# Nanobody design review: a Mycobacterium hydrolase

The target is a hydrolase from Mycobacterium, possibly a single domain of it: MLCFTGAPLTHDLCVHGNPVVELVHSSDNPYVDVFVRVSEVDAKGRSRNVSDGYRRLGDAPELVRVELDAIAHRFRADSRIRVLIAGSWFPRYARNLGTPEPILTGRQLKPATHAVHFGRSRLLLPVG

The starting nanobody, numbered sequentially along its chain: EVQLVESGGGLVQAGGSLRLSCVASGIISDSNFLAWYRQPPGNERDWVATIVGGRTFYADSVKGRFTVSRDNAKNTLYLQMNSLEPEDTATYYCWDSDNDIWGQGTLVTVSS

Backbone model:
């Protein structure tokens, strides 16, 4: 299982539509079950579920895209975006409980998309 | 405030079985993202199993031997551990990702 919590947001982020996780993995397992949850963590450390997604693949490609449930949600300034990923093929990275992956920011793939990077993977949020 | 309390740990011979329980002080539902972790003596905490949205996921080392389940009426998460091996010796923790809360742990010792 992978747990990633981003840095505090510097401004409100208004998301409308389907978030997408693009997960890069190196697994020899031909079967993939992937569950993804995006959460908002407030300044007091309280977590609230924002959107979920699930995908099952027969032969997992190195890049797996999981579309999450459509939302209309405002992530508040000073809150953090959290990504939780569970799967049967899930490789063992750095321990998420005390060793979060670095945040890689700043790359817009499409107009009106906010990207949150975690390792070689990313969360894409449709802003607007 | 949600609290989690694990129980059911103890000493068991290799090949034996145990069922761990994790009782939540708040209501849990199928949407809760709940997990079991374990910390072997002198080692870091390792993921064991997850239950969320009616789905279960397992670490390769326990697949086929351990079963995670929940009883929402009792606000309880379970871990059924079968065919226990000495390498399963650890303190077992439950985790509620939605509240970012851990239990205090229950010790499982598997003797050869």
């Amino acid at each position: 299982m992978l747990c990633f919590t981003g840095a505090p947001l510097t401004h409100d982020l208004c998301v409308h539509g389907n978030p997408v996780v693009e997960l890069v993995h190196s697994s020899d397992n031909p079967y993939v079950d992937v569950f993804v949850r995006v959460s908002e963590v407030d300044a007091k450390g309280r977590s609230r579920n924002v959107s979920d997604g699930y995908r099952r693949l027969g032969d997992a490609p190195e890049l797996v895209r999981v579309e999450l449930d459509a939302i209309a949600h405002r992530f508040r300034a000073d809150s953090r975006i959290r990504v939780l990923i569970a799967g049967s093929w899930f490789p063992r990275y750095a321990r998420n409980l005390g060793t979060p992956e670095p945040i890689l920011t700043g790359r817009q793939l499409k107009p009106a998309t906010h990207a949150v990077h975690f390792g070689r993977s990313r969360l894409l949020l449709p802003v607007g | 405030e949600v609290q989690l309390v694990e129980s059911g740990g103890g000493l068991v011979q290799a090949g034996g079985s145990l069922r761990l329980s994790c009782v939540a002080s708040g209501i849990i539902s199928d949407s809760n993202f709940l997990a079991w972790y374990r910390q072997p003596p002198g080692n870091e905490r390792d993921w064991v199993a997850t239950i969320v949205g009616g789905r279960t996921f397992y670490a390769d080392s326990v697949k086929g031997r351990f079963t995670v389940s929940r009883d929402n009426a009792k606000n309880t998460l379970y871990l059924q551990m079968n065919s226990l091996e000495p390498e399963d010796t650890a303190t077992y923790y439950c985790w509620d990702s939605d509240n970012d809360i851990w239990g205090q742990g229950t010790l499982v010792t598997v003797s050869s």

All structures and binding outcomes here are computed predictions, not measurements.

## Round 1: S31R

Of the two, the starting design and the S31R variant, the starting design is predicted to bind better and remains the incumbent. Neither settles into a reliable pose, so contacts cannot explain the cost of a long, positive side chain in CDR1.

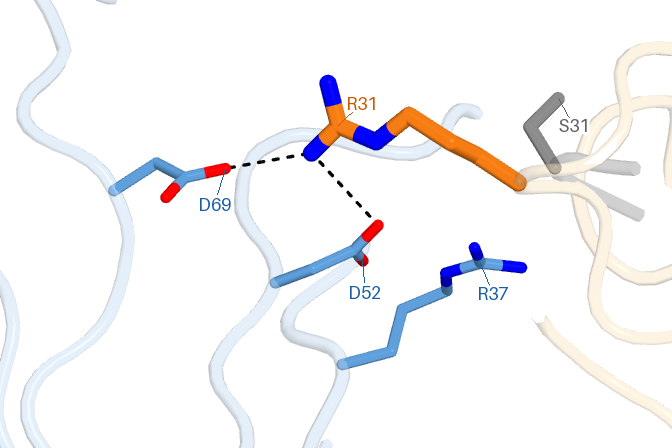
S31R near target Arg37, Asp52 and Asp69, with the old side chain gray, the new one orange and target residues blue. These views use one predicted model apiece and draw its polar contacts as dashes; only those that persist from model to model count as bonds in the text.

## Round 2: S97A

Introduced into CDR3, S97A improves predicted binding and is carried forward. The binder now has a credible pose, with Ala97 against target Leu84. Dropping the serine hydroxyl plausibly suits this nonpolar spot on a target strand.

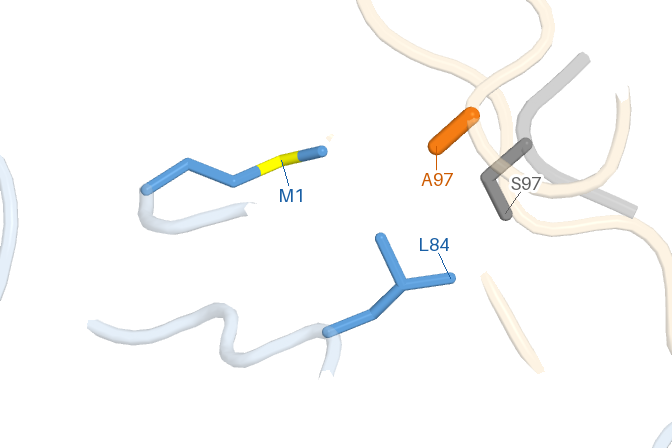
S97A with target Met1 and Leu84.

## Round 3: F33V + R55Y

With F33V + R55Y, predicted binding improves, and both edits are kept. In CDR2, Arg55 touches only target Tyr54, whereas Tyr55 also reaches Phe35, a natural partner for an aromatic ring. In CDR1, the smaller Val33 keeps target Met1, Arg37 and Leu84 but gives up Phe35 and Ala86. Binder Phe57 also loses target Tyr54. The tyrosine may drive the gain, but neither edit is tested alone.

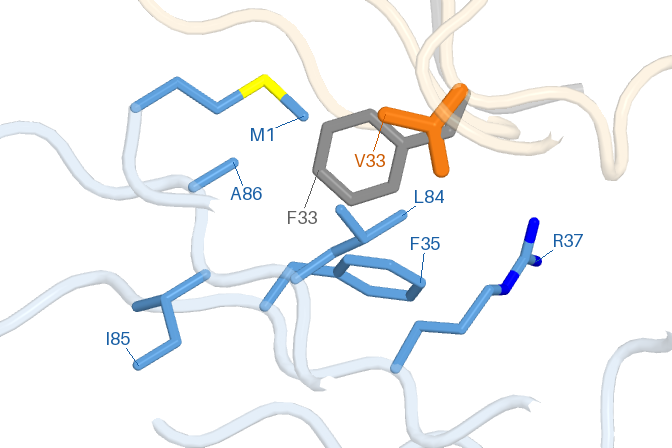
F33V with target Met1, Phe35, Arg37, Leu84 and Ala86.

## Round 4: G53K + D100Q

Carrying G53K + D100Q, the binder is predicted to hold the target more tightly, giving a new incumbent. Gly53 in CDR2 has no lasting contact, while Lys53 forms a salt bridge with target Asp52, albeit near the like charge of Arg37. In CDR3, Gln100 rests against target Arg82, which Asp100 only grazes.

Binder Phe57 regains target Tyr54, while binder Trp95, Ala97 and Asp98 lose their links to target Cys3, Leu84 and Ser47, respectively. The new contacts seem to outweigh these losses.

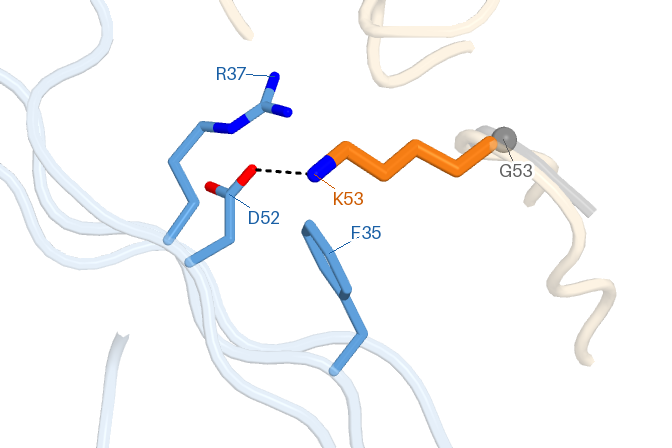
G53K with target Phe35, Arg37 and Asp52.

## Round 5: N32S + V33F

Between the incumbent and the N32S + V33F variant, the predicted better binder is the variant, which takes over. Val33 by now touches only target Met1, whereas the restored phenylalanine spans Met1, Phe35, Arg37, Leu84 and Ala86. Ser32, like Asn32, merely brushes target Arg37.

Binder Lys53 gains target Phe35 and no longer sits close to Arg37's charge, and binder Ala97 recovers Leu84. Fuller coverage of this largely nonpolar patch is a plausible cause, though the serine may contribute.

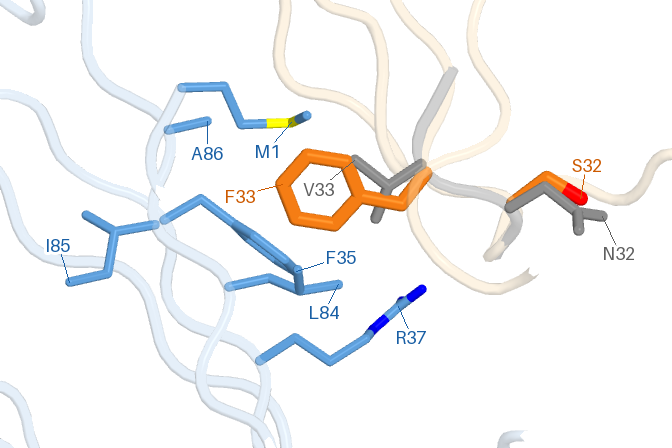
V33F and N32S with target Met1, Phe35, Arg37, Leu84 and Ala86.

## Round 6: T50I + Y55P

Introduced together into CDR2, T50I + Y55P severely impair predicted binding and are dropped. Ile50 keeps threonine's contact with target Ala86 and adds Met1. Pro55 retains target Tyr54 but loses Phe35. Proline removes an aromatic ring and constrains the backbone, either of which could hurt, but the isoleucine may share the blame.

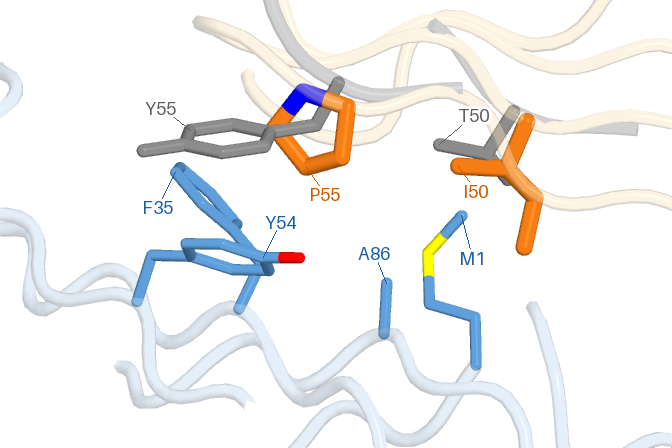
Y55P and T50I with target Met1, Phe35, Tyr54 and Ala86.

## Round 7: T50F

For T50F, predicted binding deteriorates, and Thr50 stays. Phe50 reaches target Met1 as well as Ala86, but binder Ala97 comes away from target Leu84. The extra bulk may disturb neighboring packing, which would also fit the isoleucine variant.

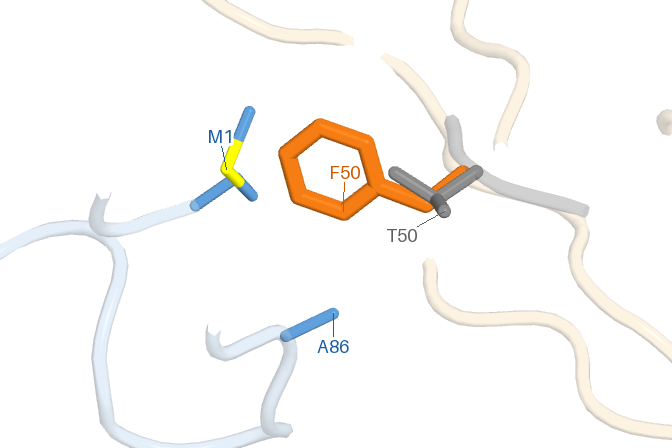
T50F with target Met1 and Ala86.

## Round 8: F33L

With F33L, the binder is predicted to bind about as tightly, and the incumbent stands. Leu33 keeps target Met1 and Leu84 while giving up Phe35, Arg37 and Ala86, and binder Lys53 also loses Phe35. That so much can go suggests hydrophobic contact with Met1 and Leu84 matters more here than the ring itself.

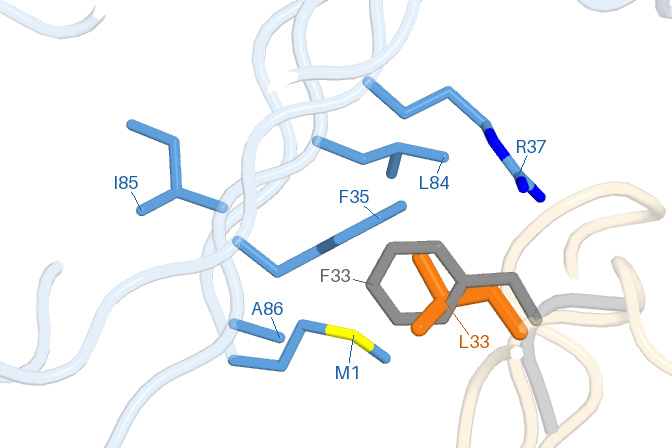
F33L with target Met1, Phe35, Arg37, Leu84 and Ala86.

## Round 9: G54S

Neither the incumbent nor the G54S variant has a clear predicted advantage, so Gly54 stays. This CDR2 position makes no persistent target contact with either residue, and the loop seems to tolerate a small side chain.

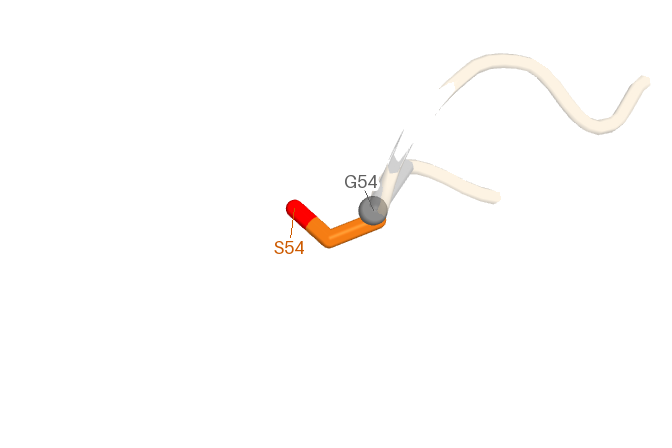
G54S, with no target residue close enough to draw.

## Round 10: G54S + T56L

Added to CDR2, G54S + T56L have little effect on predicted binding and are not kept. Ser54 again finds no steady partner, and Leu56 loses threonine's faint touch on target Ser88. Binder Lys53 slips off target Phe35, apparently at little cost.

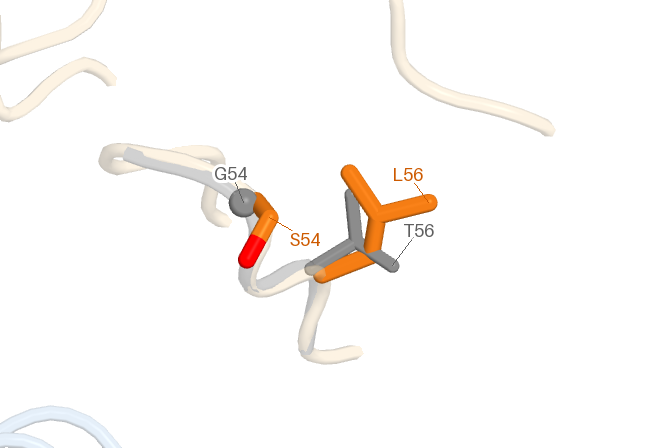
T56L and G54S, with no target residue close enough to draw.

## Round 11: S31Q

For S31Q, predicted binding is essentially unchanged, and Ser31 stays. Both residues make a backbone hydrogen bond to target Arg37, which may explain why a longer neutral side chain adds nothing. The arginine of round 1 differs in charge and is tested on an unsettled design.

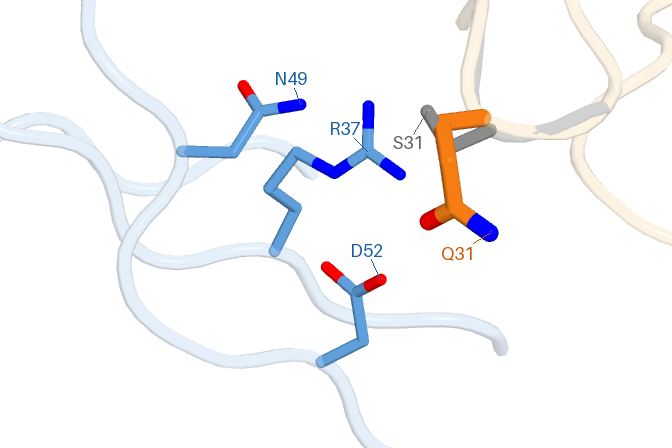
S31Q with target Arg37, Asn49 and Asp52.

## Round 12: T56L + N99R

With T56L + N99R, the modelled binder holds the target about as well, and neither edit is adopted. Leu56 again gives up the light contact with target Ser88. Position 99 in CDR3 has no steady partner as asparagine or arginine, so the new charge seems to go unused.

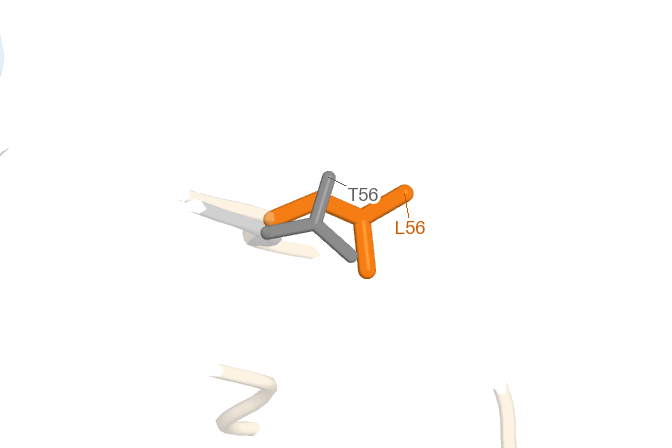
T56L, with no target residue close enough to draw.

## Round 13: F57L + Q100E

Set against the F57L + Q100E variant, the incumbent is predicted to bind better and stays. Phe57 in CDR2 lies across target Asp33, Val34, Phe35, Tyr54, Ala86, Gly87 and Ser88. Leu57 loses both aromatic partners and Ser88. Glu100 keeps glutamine's contact with target Arg82 and adds a salt bridge.

Binder Trp47 gains target Met1 and Gly87, while binder Ala97 loses Met1. The lost ring packing may outweigh the gains, although the glutamate's own effect is unknown.

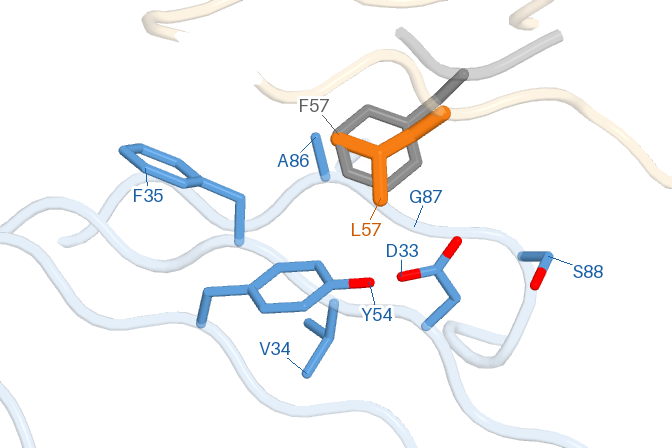
F57L with target Asp33, Val34, Phe35, Tyr54, Ala86, Gly87 and Ser88.

## Round 14: Y55E + Y58G

Placed in CDR2, Y55E + Y58G sharply weaken predicted binding and are discarded. Glu55 keeps target Tyr54, loses Phe35 and brings a negative charge close to target Asp33. Gly58 gives up tyrosine's glancing contact with target Ser88 and may loosen the backbone. Repulsion and lost packing are both plausible causes.

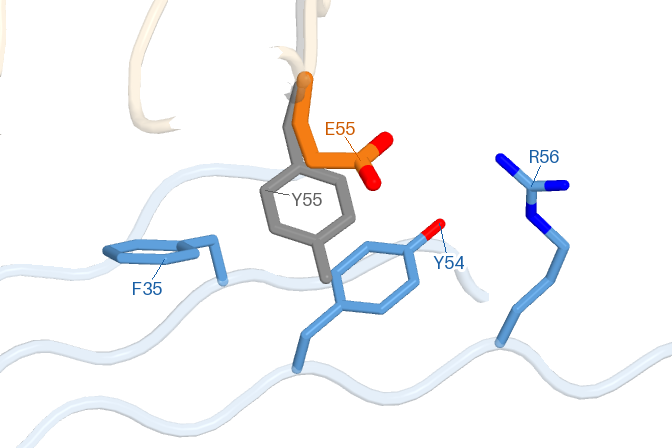
Y55E with target Phe35, Tyr54 and Arg56.

## Round 15: F33Y + Y55H

For F33Y + Y55H, predicted binding declines, and the incumbent holds. Tyr33 gains hydrogen bonds to the backbone of target Ile85 and Ala86, and retains phenylalanine's partners except Arg37. His55 still meets target Phe35 and Tyr54. Both edits put more polar character against largely nonpolar surfaces, which may cost more than the hydrogen bonds repay.

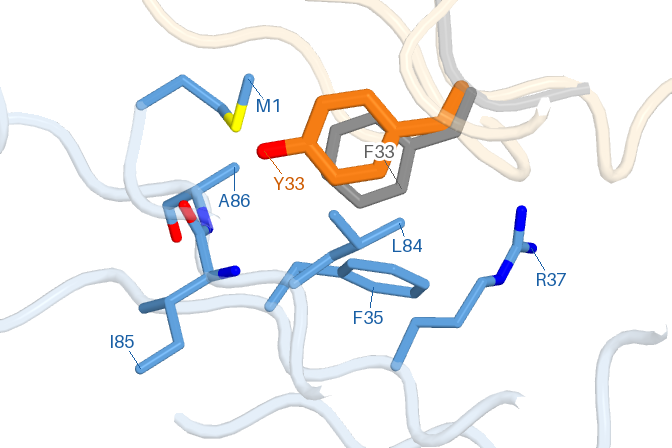
F33Y with target Met1, Phe35, Arg37, Leu84, Ile85 and Ala86.

## Round 16: K53Y + F57N

With K53Y + F57N, the binder is expected to bind far less tightly, and the pair is dropped. Tyr53 stays against target Phe35 but forfeits the salt bridge to Asp52. Small, polar Asn57 keeps only target Gly87 from phenylalanine's broad footprint. Either loss could account for much of the fall.

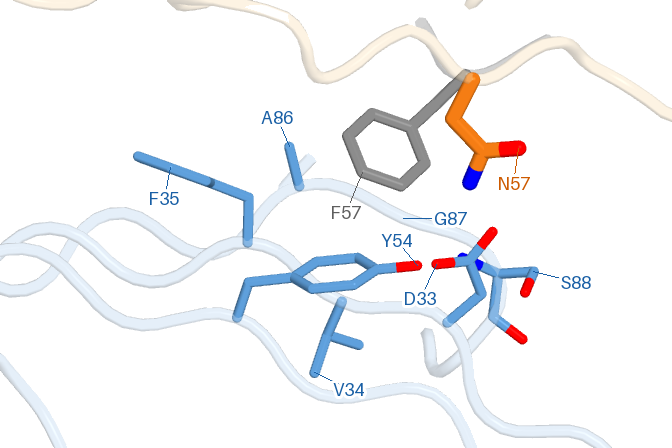
F57N with target Asp33, Val34, Phe35, Tyr54, Ala86, Gly87 and Ser88.

## Round 17: V52L + Y55L

Of the incumbent and the V52L + Y55L variant, the predictions favor the incumbent, which is retained. In CDR2, Leu52 touches target Phe35 as valine does, and Leu55 keeps tyrosine's partners, Phe35 and Tyr54. The contacts do not explain the decline, though leucine may fit these rings less snugly.

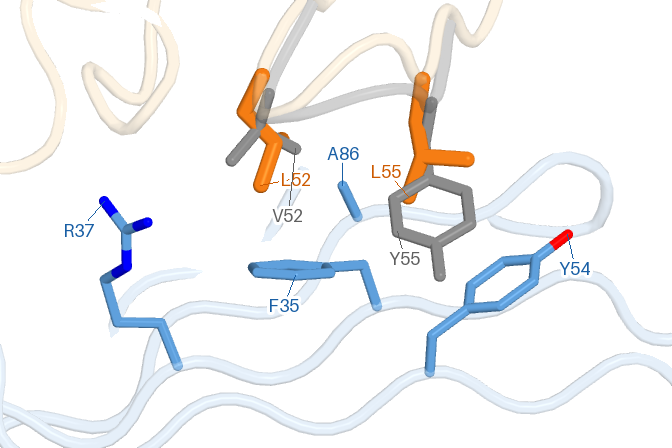
Y55L and V52L with target Phe35, Arg37, Tyr54 and Ala86.

## The resulting design

The best design overall comes from round 5 and carries N32S + G53K + R55Y + S97A + D100Q. It is predicted to bind far better than the start, with a confidently modelled interface.

Its sequence: EVQLVESGGGLVQAGGSLRLSCVASGIISDSSFLAWYRQPPGNERDWVATIVKGYTFYADSVKGRFTVSRDNAKNTLYLQMNSLEPEDTATYYCWDADNQIWGQGTLVTVSS

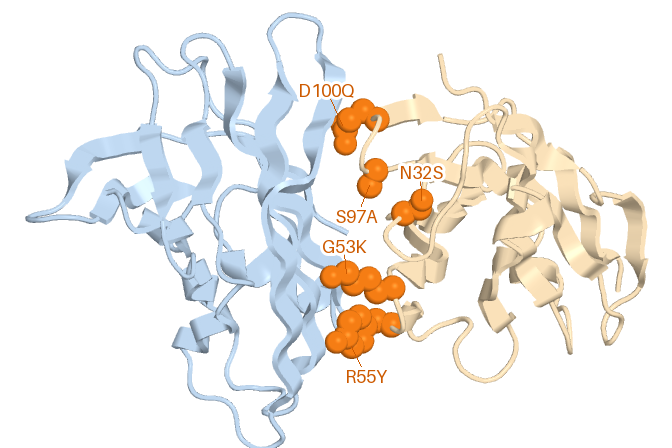
The final complex, with the target pale blue, the binder pale orange and side chains that differ from the start as orange spheres.

## What this target wants

The predictions favor hydrophobic coverage of the target's strands and nearby Met1. Around target Phe35 and Tyr54, they favor binder Tyr55 and Phe57, with Val52 alongside. Every variant replacing either ring fares worse, though each also carries a second edit. At target Met1 and Leu84, they favor Phe or Leu at binder position 33 and a small, nonpolar Ala97. Binder Tyr37 and Trp95 also meet Met1, and a compact Thr50 suits target Ala86.

Polar contacts complete the modelled interface. Binder Lys53 pairs with target Asp52, binder Asp98 with target Arg37, and framework Asp60 with target Arg92. Binder Ser31 makes a backbone hydrogen bond to Arg37, and Gln100 lies against target Arg82. None of these contacts has its value isolated.

The predictions argue against bulk at binder position 50 and, more tentatively, against proline or negative charge at 55 and smaller side chains at 57. The edits tried at 54, 56 and 99 make little difference. A new salt bridge or hydrogen bond does not guarantee a predicted gain, so preserving the hydrophobic packing comes first.